# Shaping a nanobody against a WYL domain-containing protein

A tryptophan, with its broad, flat indole ring, sits on a strand in the site considered here. It belongs to the target, a WYL domain-containing protein from Eubacteriales, and the sequence shown may be just one domain of that protein.

Target sequence: MISSEIIKVLSDAIKLRKSVVLKYDRPGDNAKGERIGYPHALYVHTSTNNILFDLFQIQGDSSKPLVAGGDWRQFDVKYVTSIWIKGDIFNVQNGYN

The binder is a nanobody (VHH) with this starting sequence: QVQLVETGGGLVQAGGSLRLSCAASGNISSIYNMGWFRQAPGKQRELVAAINRNGNTYYADSVKGRFTISRDNTKGSVYLQMNSLKPEDTAVYYCAASRSKAYLEEYDYWGRGTQVTVSS

Co-folded model of the target and the binder:
């Protein structure tokens, strides 16, 4: 998928409060499997101009083990290789702003 | 308009293997996502595996490491290799196709299904 397609899926999932399943392939990381979570925000990092998103990851592959119930992860869109809307509706995670 | 036809279902002993095939006909150039769903009696239909046009795949946790989805974009075919079959895999398996790139579980076209029965 190209970055514009990935951004569109993320934007729609955030607006609709739908879960996603994605794969992330950052150089140096070995956790290239599926990740499932709740995307909360998509933004430009002002110091790098990278397009980032915040995911509350509930399941799947991770370089550091997830705690039970899930963990927050920040991802760079350029390293996302695939993403789908999974279709589960979620509530905004407690304490997120 | 797209039509989907599944083949390869049948009866197999636990631990065995089956290969399902799905042939697409009609406007196959409009298809982005393809997948396999299954439905056991009295249960909701569930997504088993999906594959997009780029070859990216999704698997349900219950089948990871045992099932492999593959696709031939030129033939409009999708396949499901099912290894290490369990009685819990017993279901009608449906091929599905979507014109959408975005949704994992929303599909426009459906096959009639093929029965898979795994005996202990």

All structures and outcomes here come from computed predictions, not from binding measurements. Residues are numbered sequentially along each chain, without an antibody numbering scheme.

In the starting model, the binder's CDR2 places Asn52 against target Trp84, Asn56 against target Ser82, and Tyr58 across target Val21, Glu34 and Trp84. Binder Thr57 makes a backbone hydrogen bond to target Lys23, and framework Lys64 pairs with target Glu34. In CDR3, Lys101 pairs with target Glu5, while Ala102 and Leu104 hydrogen-bond to target Ile85, main chain to main chain.

Each candidate is compared with the parent sequence, meaning the best design up to that point.

## Candidate 1: L104P

Proline replaces Leu104 in CDR3, which rests against target Trp84 and Lys86 and shares a backbone hydrogen bond with target Ile85. The replacement is predicted to weaken binding greatly, and the parent sequence stays.

The model cannot place this candidate reliably. Proline lacks an amide hydrogen and restricts the backbone, so it probably disrupts the strand-like pairing while also giving up leucine's packing.

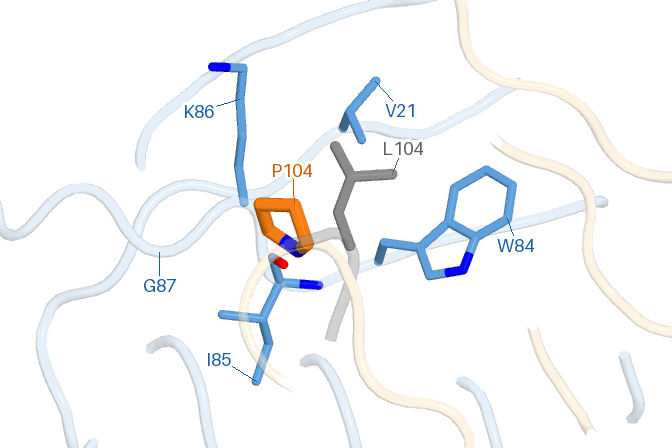
L104P laid onto the parent's pose, with the old side chain in gray, the new one in orange, and target Val21, Trp84, Ile85 and Lys86 in blue. Here and below, any dashes link polar atoms that lie close in one sampled model; the text follows the consensus of the predictions, so the two can differ.

## Candidate 2: N54S

Asn54 in CDR2, which only grazes target Met1, becomes serine. This candidate is expected to be a stronger binder and becomes the parent sequence.

Ser54 has the same marginal contact with target Met1, so the contacts do not explain the gain. A smaller polar residue may simply suit the loop.

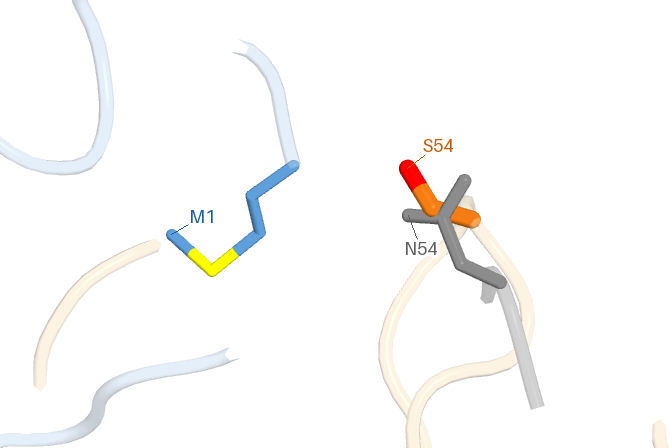
N54S beside target Met1.

## Candidate 3: Y58D+Y103N

Aspartate replaces Tyr58 in CDR2, which covers target Val21, Glu34 and Trp84, and asparagine replaces Tyr103 in CDR3, which leans on target Ile85. Together they are predicted to be highly damaging and are dropped.

No dependable binding arrangement emerges. Both loops lose aromatic surface, and the aspartate may be repelled by target Glu34, but the effects cannot be separated.

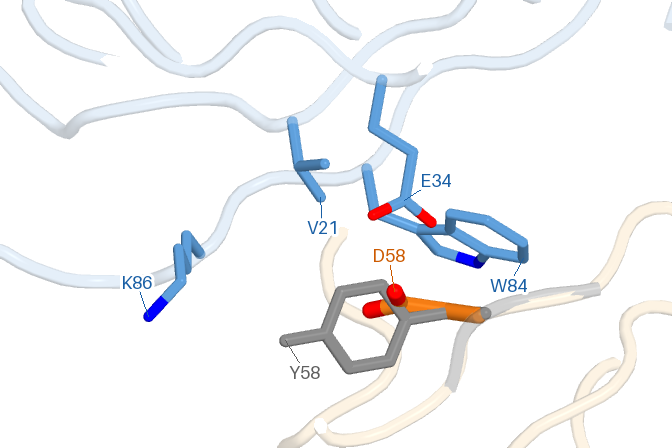
Y58D overlaid on the parent's pose, with target Val21, Glu34, Trp84 and Lys86.

## Candidate 4: N56L+Y58W

In the parent's CDR2, Asn56 contacts target Ser82 and hydrogen-bonds to the backbone of target Met1, while Tyr58 lies on target Val21, Glu34 and Trp84. They become leucine and tryptophan. The candidate scores below the parent sequence and is set aside.

Leu56 meets target Met1, Ser82 and Trp84 but makes no hydrogen bond. Trp58 retains target Val21 and Trp84 and loses Glu34. Elsewhere, binder Thr57 and Lys101 lose their polar links, and binder Asp61 approaches the similarly charged target Glu34. These costs apparently outweigh the gains, which include a salt bridge from binder Glu106 to target Lys18.

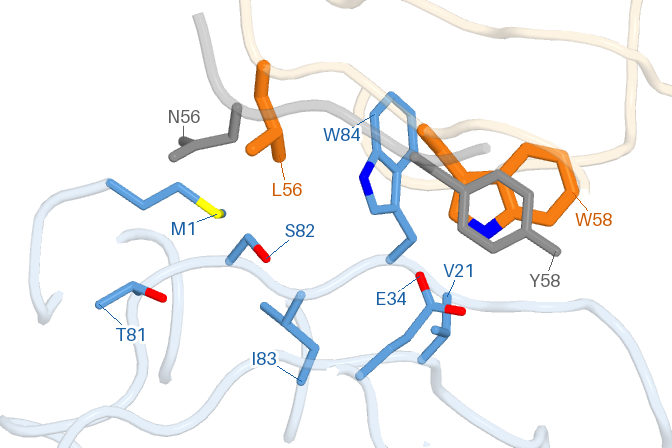
N56L+Y58W among target Met1, Val21, Glu34, Ser82 and Trp84.

## Candidate 5: K101Q+L104P

In CDR3, glutamine replaces Lys101, the salt-bridge partner of target Glu5, and proline replaces Leu104, which contacts target Trp84, Ile85 and Lys86. The pair is predicted to diminish binding sharply and is not retained.

The complex cannot be modelled with confidence. L104P alone had the same effect, so the proline is probably sufficient, and we learn little about the glutamine.

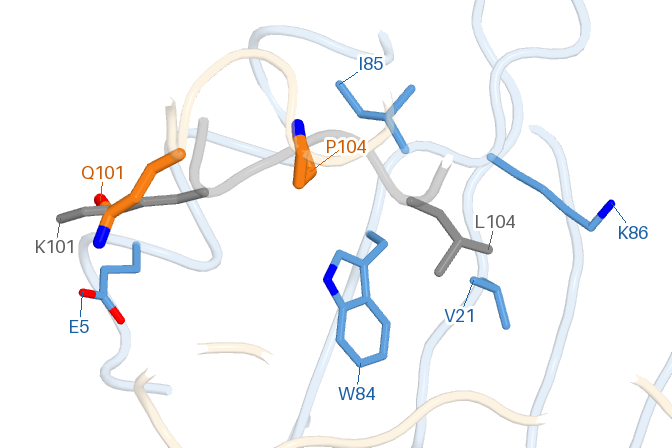
K101Q+L104P superimposed on the parent's pose, with target Glu5, Trp84, Ile85 and Lys86.

## Candidate 6: K101L

Binder Lys101, still paired with target Glu5, now becomes leucine. This replacement is predicted to boost binding and joins N54S in the parent sequence.

Leu101 lies against Glu5 and Val9 on a target helix. Binder Ala102 also reaches target Val9, and binder Asn33 and Ala50 settle against target Trp84, although binder Thr57 loses its hydrogen bond. An exposed salt bridge often contributes little because water already solvates both charges well, so nonpolar packing may be the better trade here.

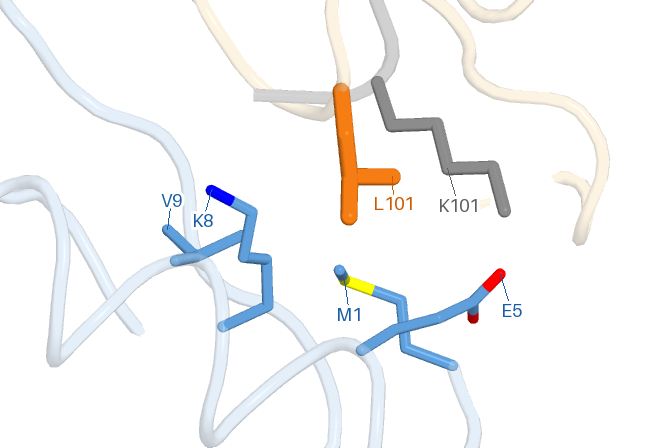
K101L with target Met1, Glu5, Lys8 and Val9.

## Candidate 7: L104I

Binder Leu104, set against target Trp84 and Lys86 and backbone-bonded to Ile85, becomes its isomer isoleucine. The candidate is expected to be a weaker binder, so leucine stays.

Ile104 keeps the same partners, but the surroundings shift. Binder Asn33 and Ala50 leave target Trp84, and binder Leu101 leaves target Val9. New contacts, including a salt bridge from binder Glu105 to target Lys86, apparently do not compensate. Branching next to the backbone may alter how the nanobody sits.

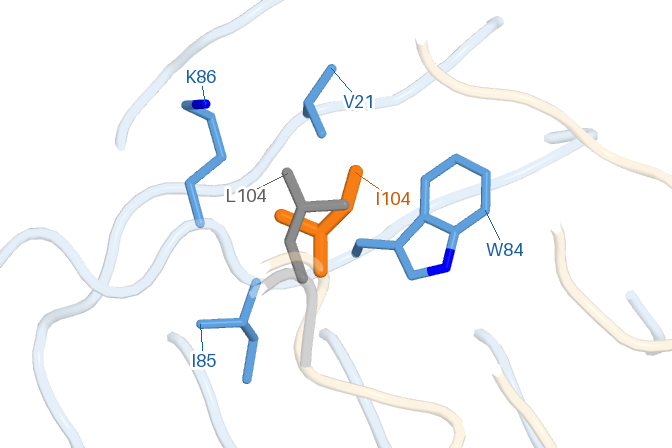
L104I with target Val21, Trp84, Ile85 and Lys86.

## Candidate 8: A50K+S54T

In CDR2, lysine replaces Ala50, which abuts target Trp84, and threonine replaces Ser54, which brushes target Met1. The candidate scores far below the parent sequence and is discarded.

The prediction gives no trustworthy placement. A long, charged side chain may not fit in the space alanine occupies, though a contribution from the threonine cannot be excluded.

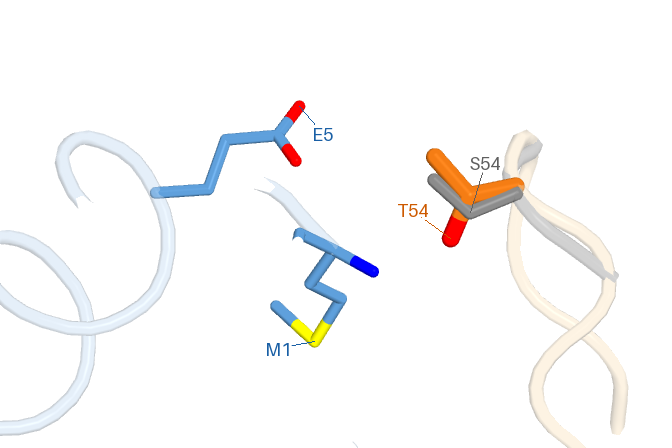
S54T laid onto the parent's pose, near target Met1 and Glu5.

## Candidate 9: A50F

Binder Ala50 changes alone, exchanging the methyl group beside target Trp84 for the side chain of phenylalanine. This is predicted to weaken binding substantially, and alanine is kept.

Phe50 still contacts target Trp84, but binder Asn33 and Tyr58 no longer do, and binder Leu101 loses target Val9. The larger ring seems to crowd its neighbours off the tryptophan. A need for a small residue here would also fit the A50K+S54T result.

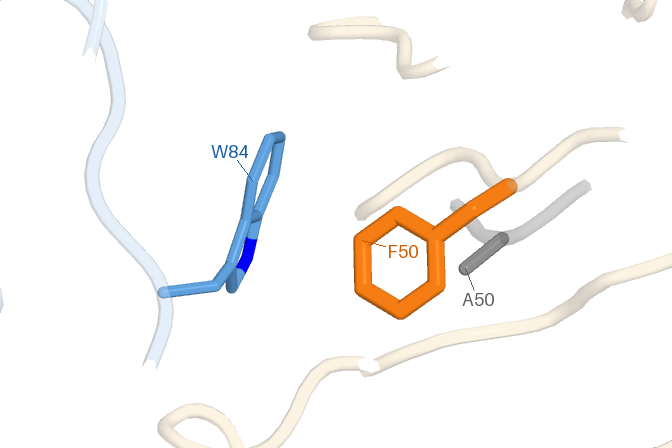
A50F next to target Trp84.

## Candidate 10: S54L+T57I

Ser54 and Thr57 in CDR2 make only glancing contact, the former with target Met1 and the latter with target Lys23 and Trp84. They become leucine and isoleucine. The combination is predicted to be very damaging, leaving the parent sequence unchanged.

Leu54 presses on target Met1 and Glu5, while Ile57 merely skims target Ser82 and Trp84. Binder Asn56 gains target Met1, but binder Leu101 loses target Glu5. The new leucine may compete with Leu101 for the helix, although neither replacement is tested alone.

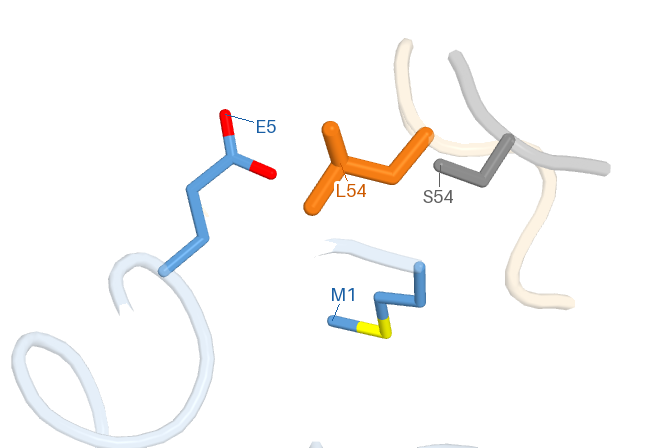
S54L with target Met1 and Glu5.

## Candidate 11: L104D

Aspartate takes the place of binder Leu104, whose side chain meets target Trp84 and Lys86 and whose backbone pairs with Ile85. The candidate is expected to be a much weaker binder and is rejected.

No reliable complex is predicted. Unlike proline, aspartate keeps its backbone amide hydrogen, which suggests that the nonpolar side chain matters in its own right. The nearby target Lys86 apparently cannot offset the cost of placing a charge against the indole.

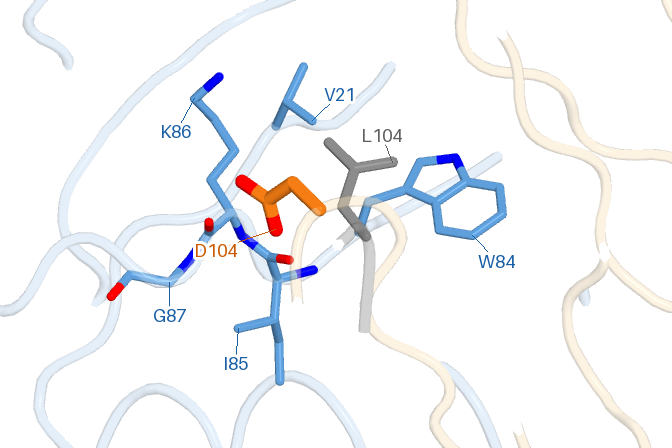
L104D overlaid on the parent's pose, with target Val21, Trp84, Ile85 and Lys86.

## Candidate 12: N52S

Asn52 in CDR2, which rests on target Trp84, is shortened to serine. The replacement is predicted to diminish binding and is not carried forward.

Ser52 scarcely reaches the ring. Hydrogen bonds appear from binder Ser54 to target Glu5 and from binder Asn56 to target Ser82, but they seem to be worth less than the lost cover on the tryptophan.

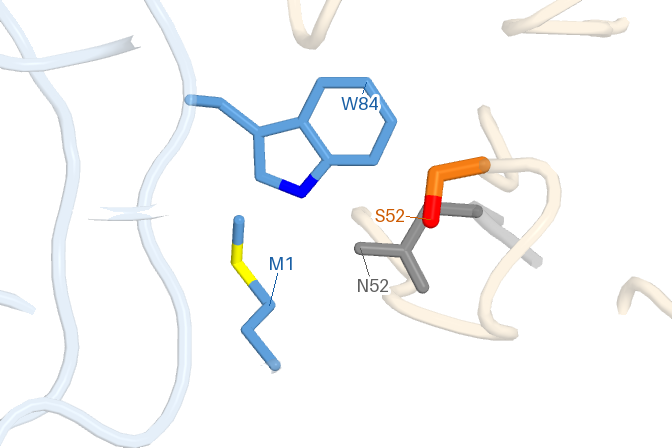
N52S with target Met1 and Trp84.

## Candidate 13: E106D

Glu106 in CDR3 forms a salt bridge with target Lys18 in the current parent, and here it becomes aspartate. The change is predicted to be tolerated, with essentially no difference in binding, and the parent keeps glutamate.

The shorter Asp106 has no persistent contact with the target. The salt bridge therefore probably contributes little.

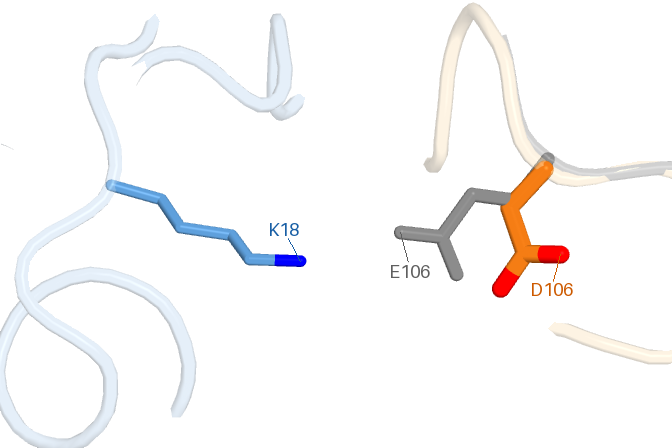
E106D and target Lys18.

## Candidate 14: Y58R

Arginine replaces binder Tyr58, which now lies against target Val21 and Trp84. This candidate scores far below the parent sequence, so tyrosine remains.

Arg58 keeps those partners and forms a salt bridge with target Glu34. However, binder Lys64 loses its own bridge to that glutamate, the arginine comes near the positive target Lys86, and binder Asn33 and Ala50 lose target Trp84. The new ion pair seems only to displace an existing one while adding repulsion.

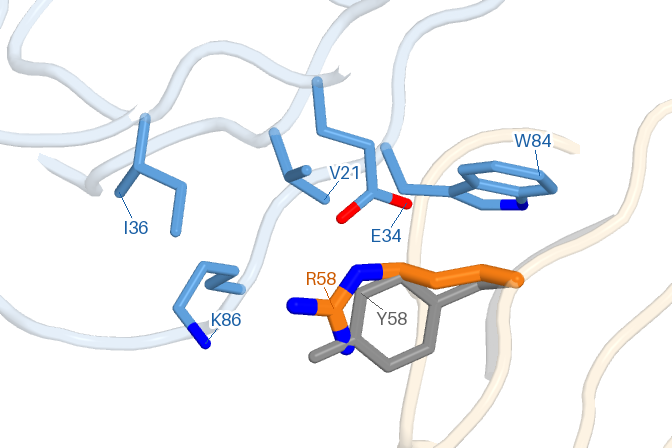
Y58R among target Val21, Glu34, Ile36, Trp84 and Lys86.

## Candidate 15: N33G

Asn33 in CDR1, in contact with target Trp84, becomes glycine. Removing the side chain is predicted to weaken binding, and the parent sequence stands.

Gly33 makes no lasting target contact. Binder Ala102 now reaches target Trp84 and binder Ser54 meets target Met1, but lost packing at position 33, or a more flexible loop, may cost more than these contacts return.

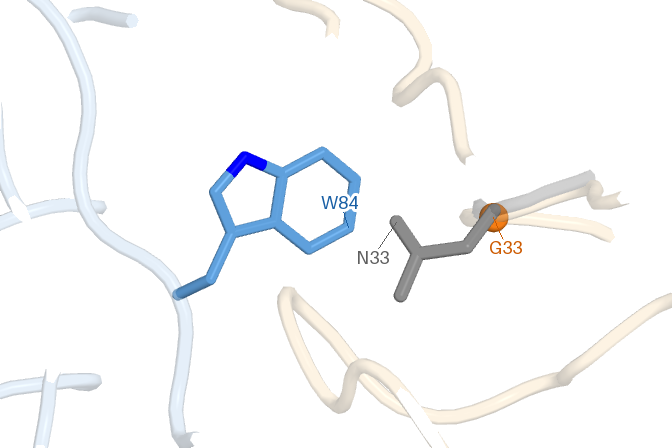
N33G and target Trp84.

## Candidate 16: Y58H+A102I

Histidine replaces binder Tyr58, which contacts target Val21 and Trp84. Isoleucine replaces binder Ala102, which touches target Val9 and pairs with the backbone of target Ile85. Together they are predicted to strengthen binding, and both enter the parent sequence.

His58 lies against target Trp84 and Glu34 and hydrogen-bonds to the glutamate. Ile102 preserves the backbone pairing and nestles against target Lys8 and Ile85. Binder Ser54 and Thr57 gain hydrogen bonds to target Met1 and Lys23, respectively, while binder Asn33 and Ala50 lose target Trp84 and binder Leu101 loses target Val9. A compact polar ring and a larger nonpolar side chain are each plausible benefits, but neither can be credited alone.

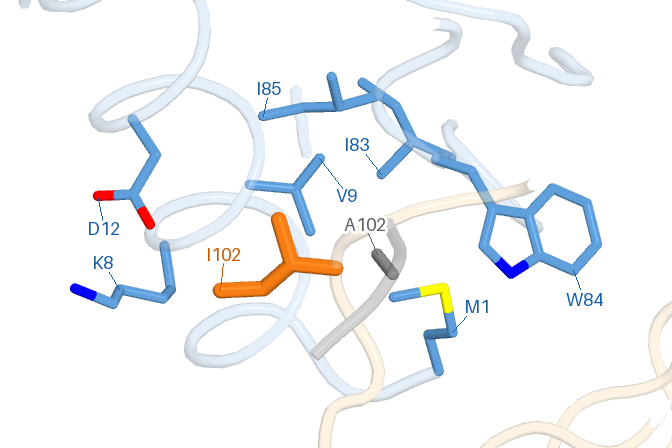
A102I with target Lys8, Val9, Asp12, Trp84 and Ile85.

## The resulting design: N54S+Y58H+K101L+A102I

Candidate 16 is the best design overall and is expected to be a much stronger binder than the starting nanobody. Its interface is modelled with confidence.

Final sequence: QVQLVETGGGLVQAGGSLRLSCAASGNISSIYNMGWFRQAPGKQRELVAAINRSGNTHYADSVKGRFTISRDNTKGSVYLQMNSLKPEDTAVYYCAASRSLIYLEEYDYWGRGTQVTVSS

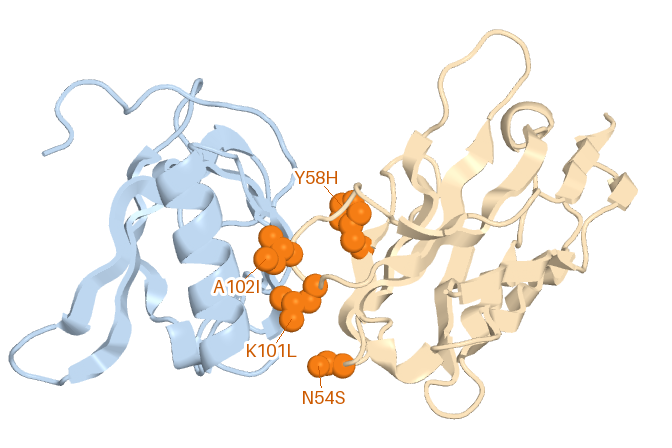
The whole final complex, with the target in pale blue, the binder in pale orange, and side chains that differ from the start as orange spheres.

## What this target wants from a binder

The predictions favor a binder that covers target Trp84 and pairs its CDR3 backbone with target Ile85. Binder Leu104 does both and is preferred to isoleucine, aspartate and proline. Around the tryptophan, the favored binder residues are a small alanine at 50, asparagines at 33 and 52, and a modestly sized ring at 58, either tyrosine or, together with Ile102, histidine.

Toward the target helix bearing Glu5, Lys8 and Val9, the predictions favor nonpolar side chains at binder positions 101 and 102, with a small serine at 54 near target Met1. Binder position 106 accepts either acidic residue.

They argue against proline or a negative charge at binder position 104, bulk at 50, arginine at 58, and trimming the side chains at 33 or 52. Salt bridges are a poor guide at this site: predicted binding improves when leucine replaces the one at binder position 101, holds steady without the one at 106, and falls sharply with the arginine that forms one at 58.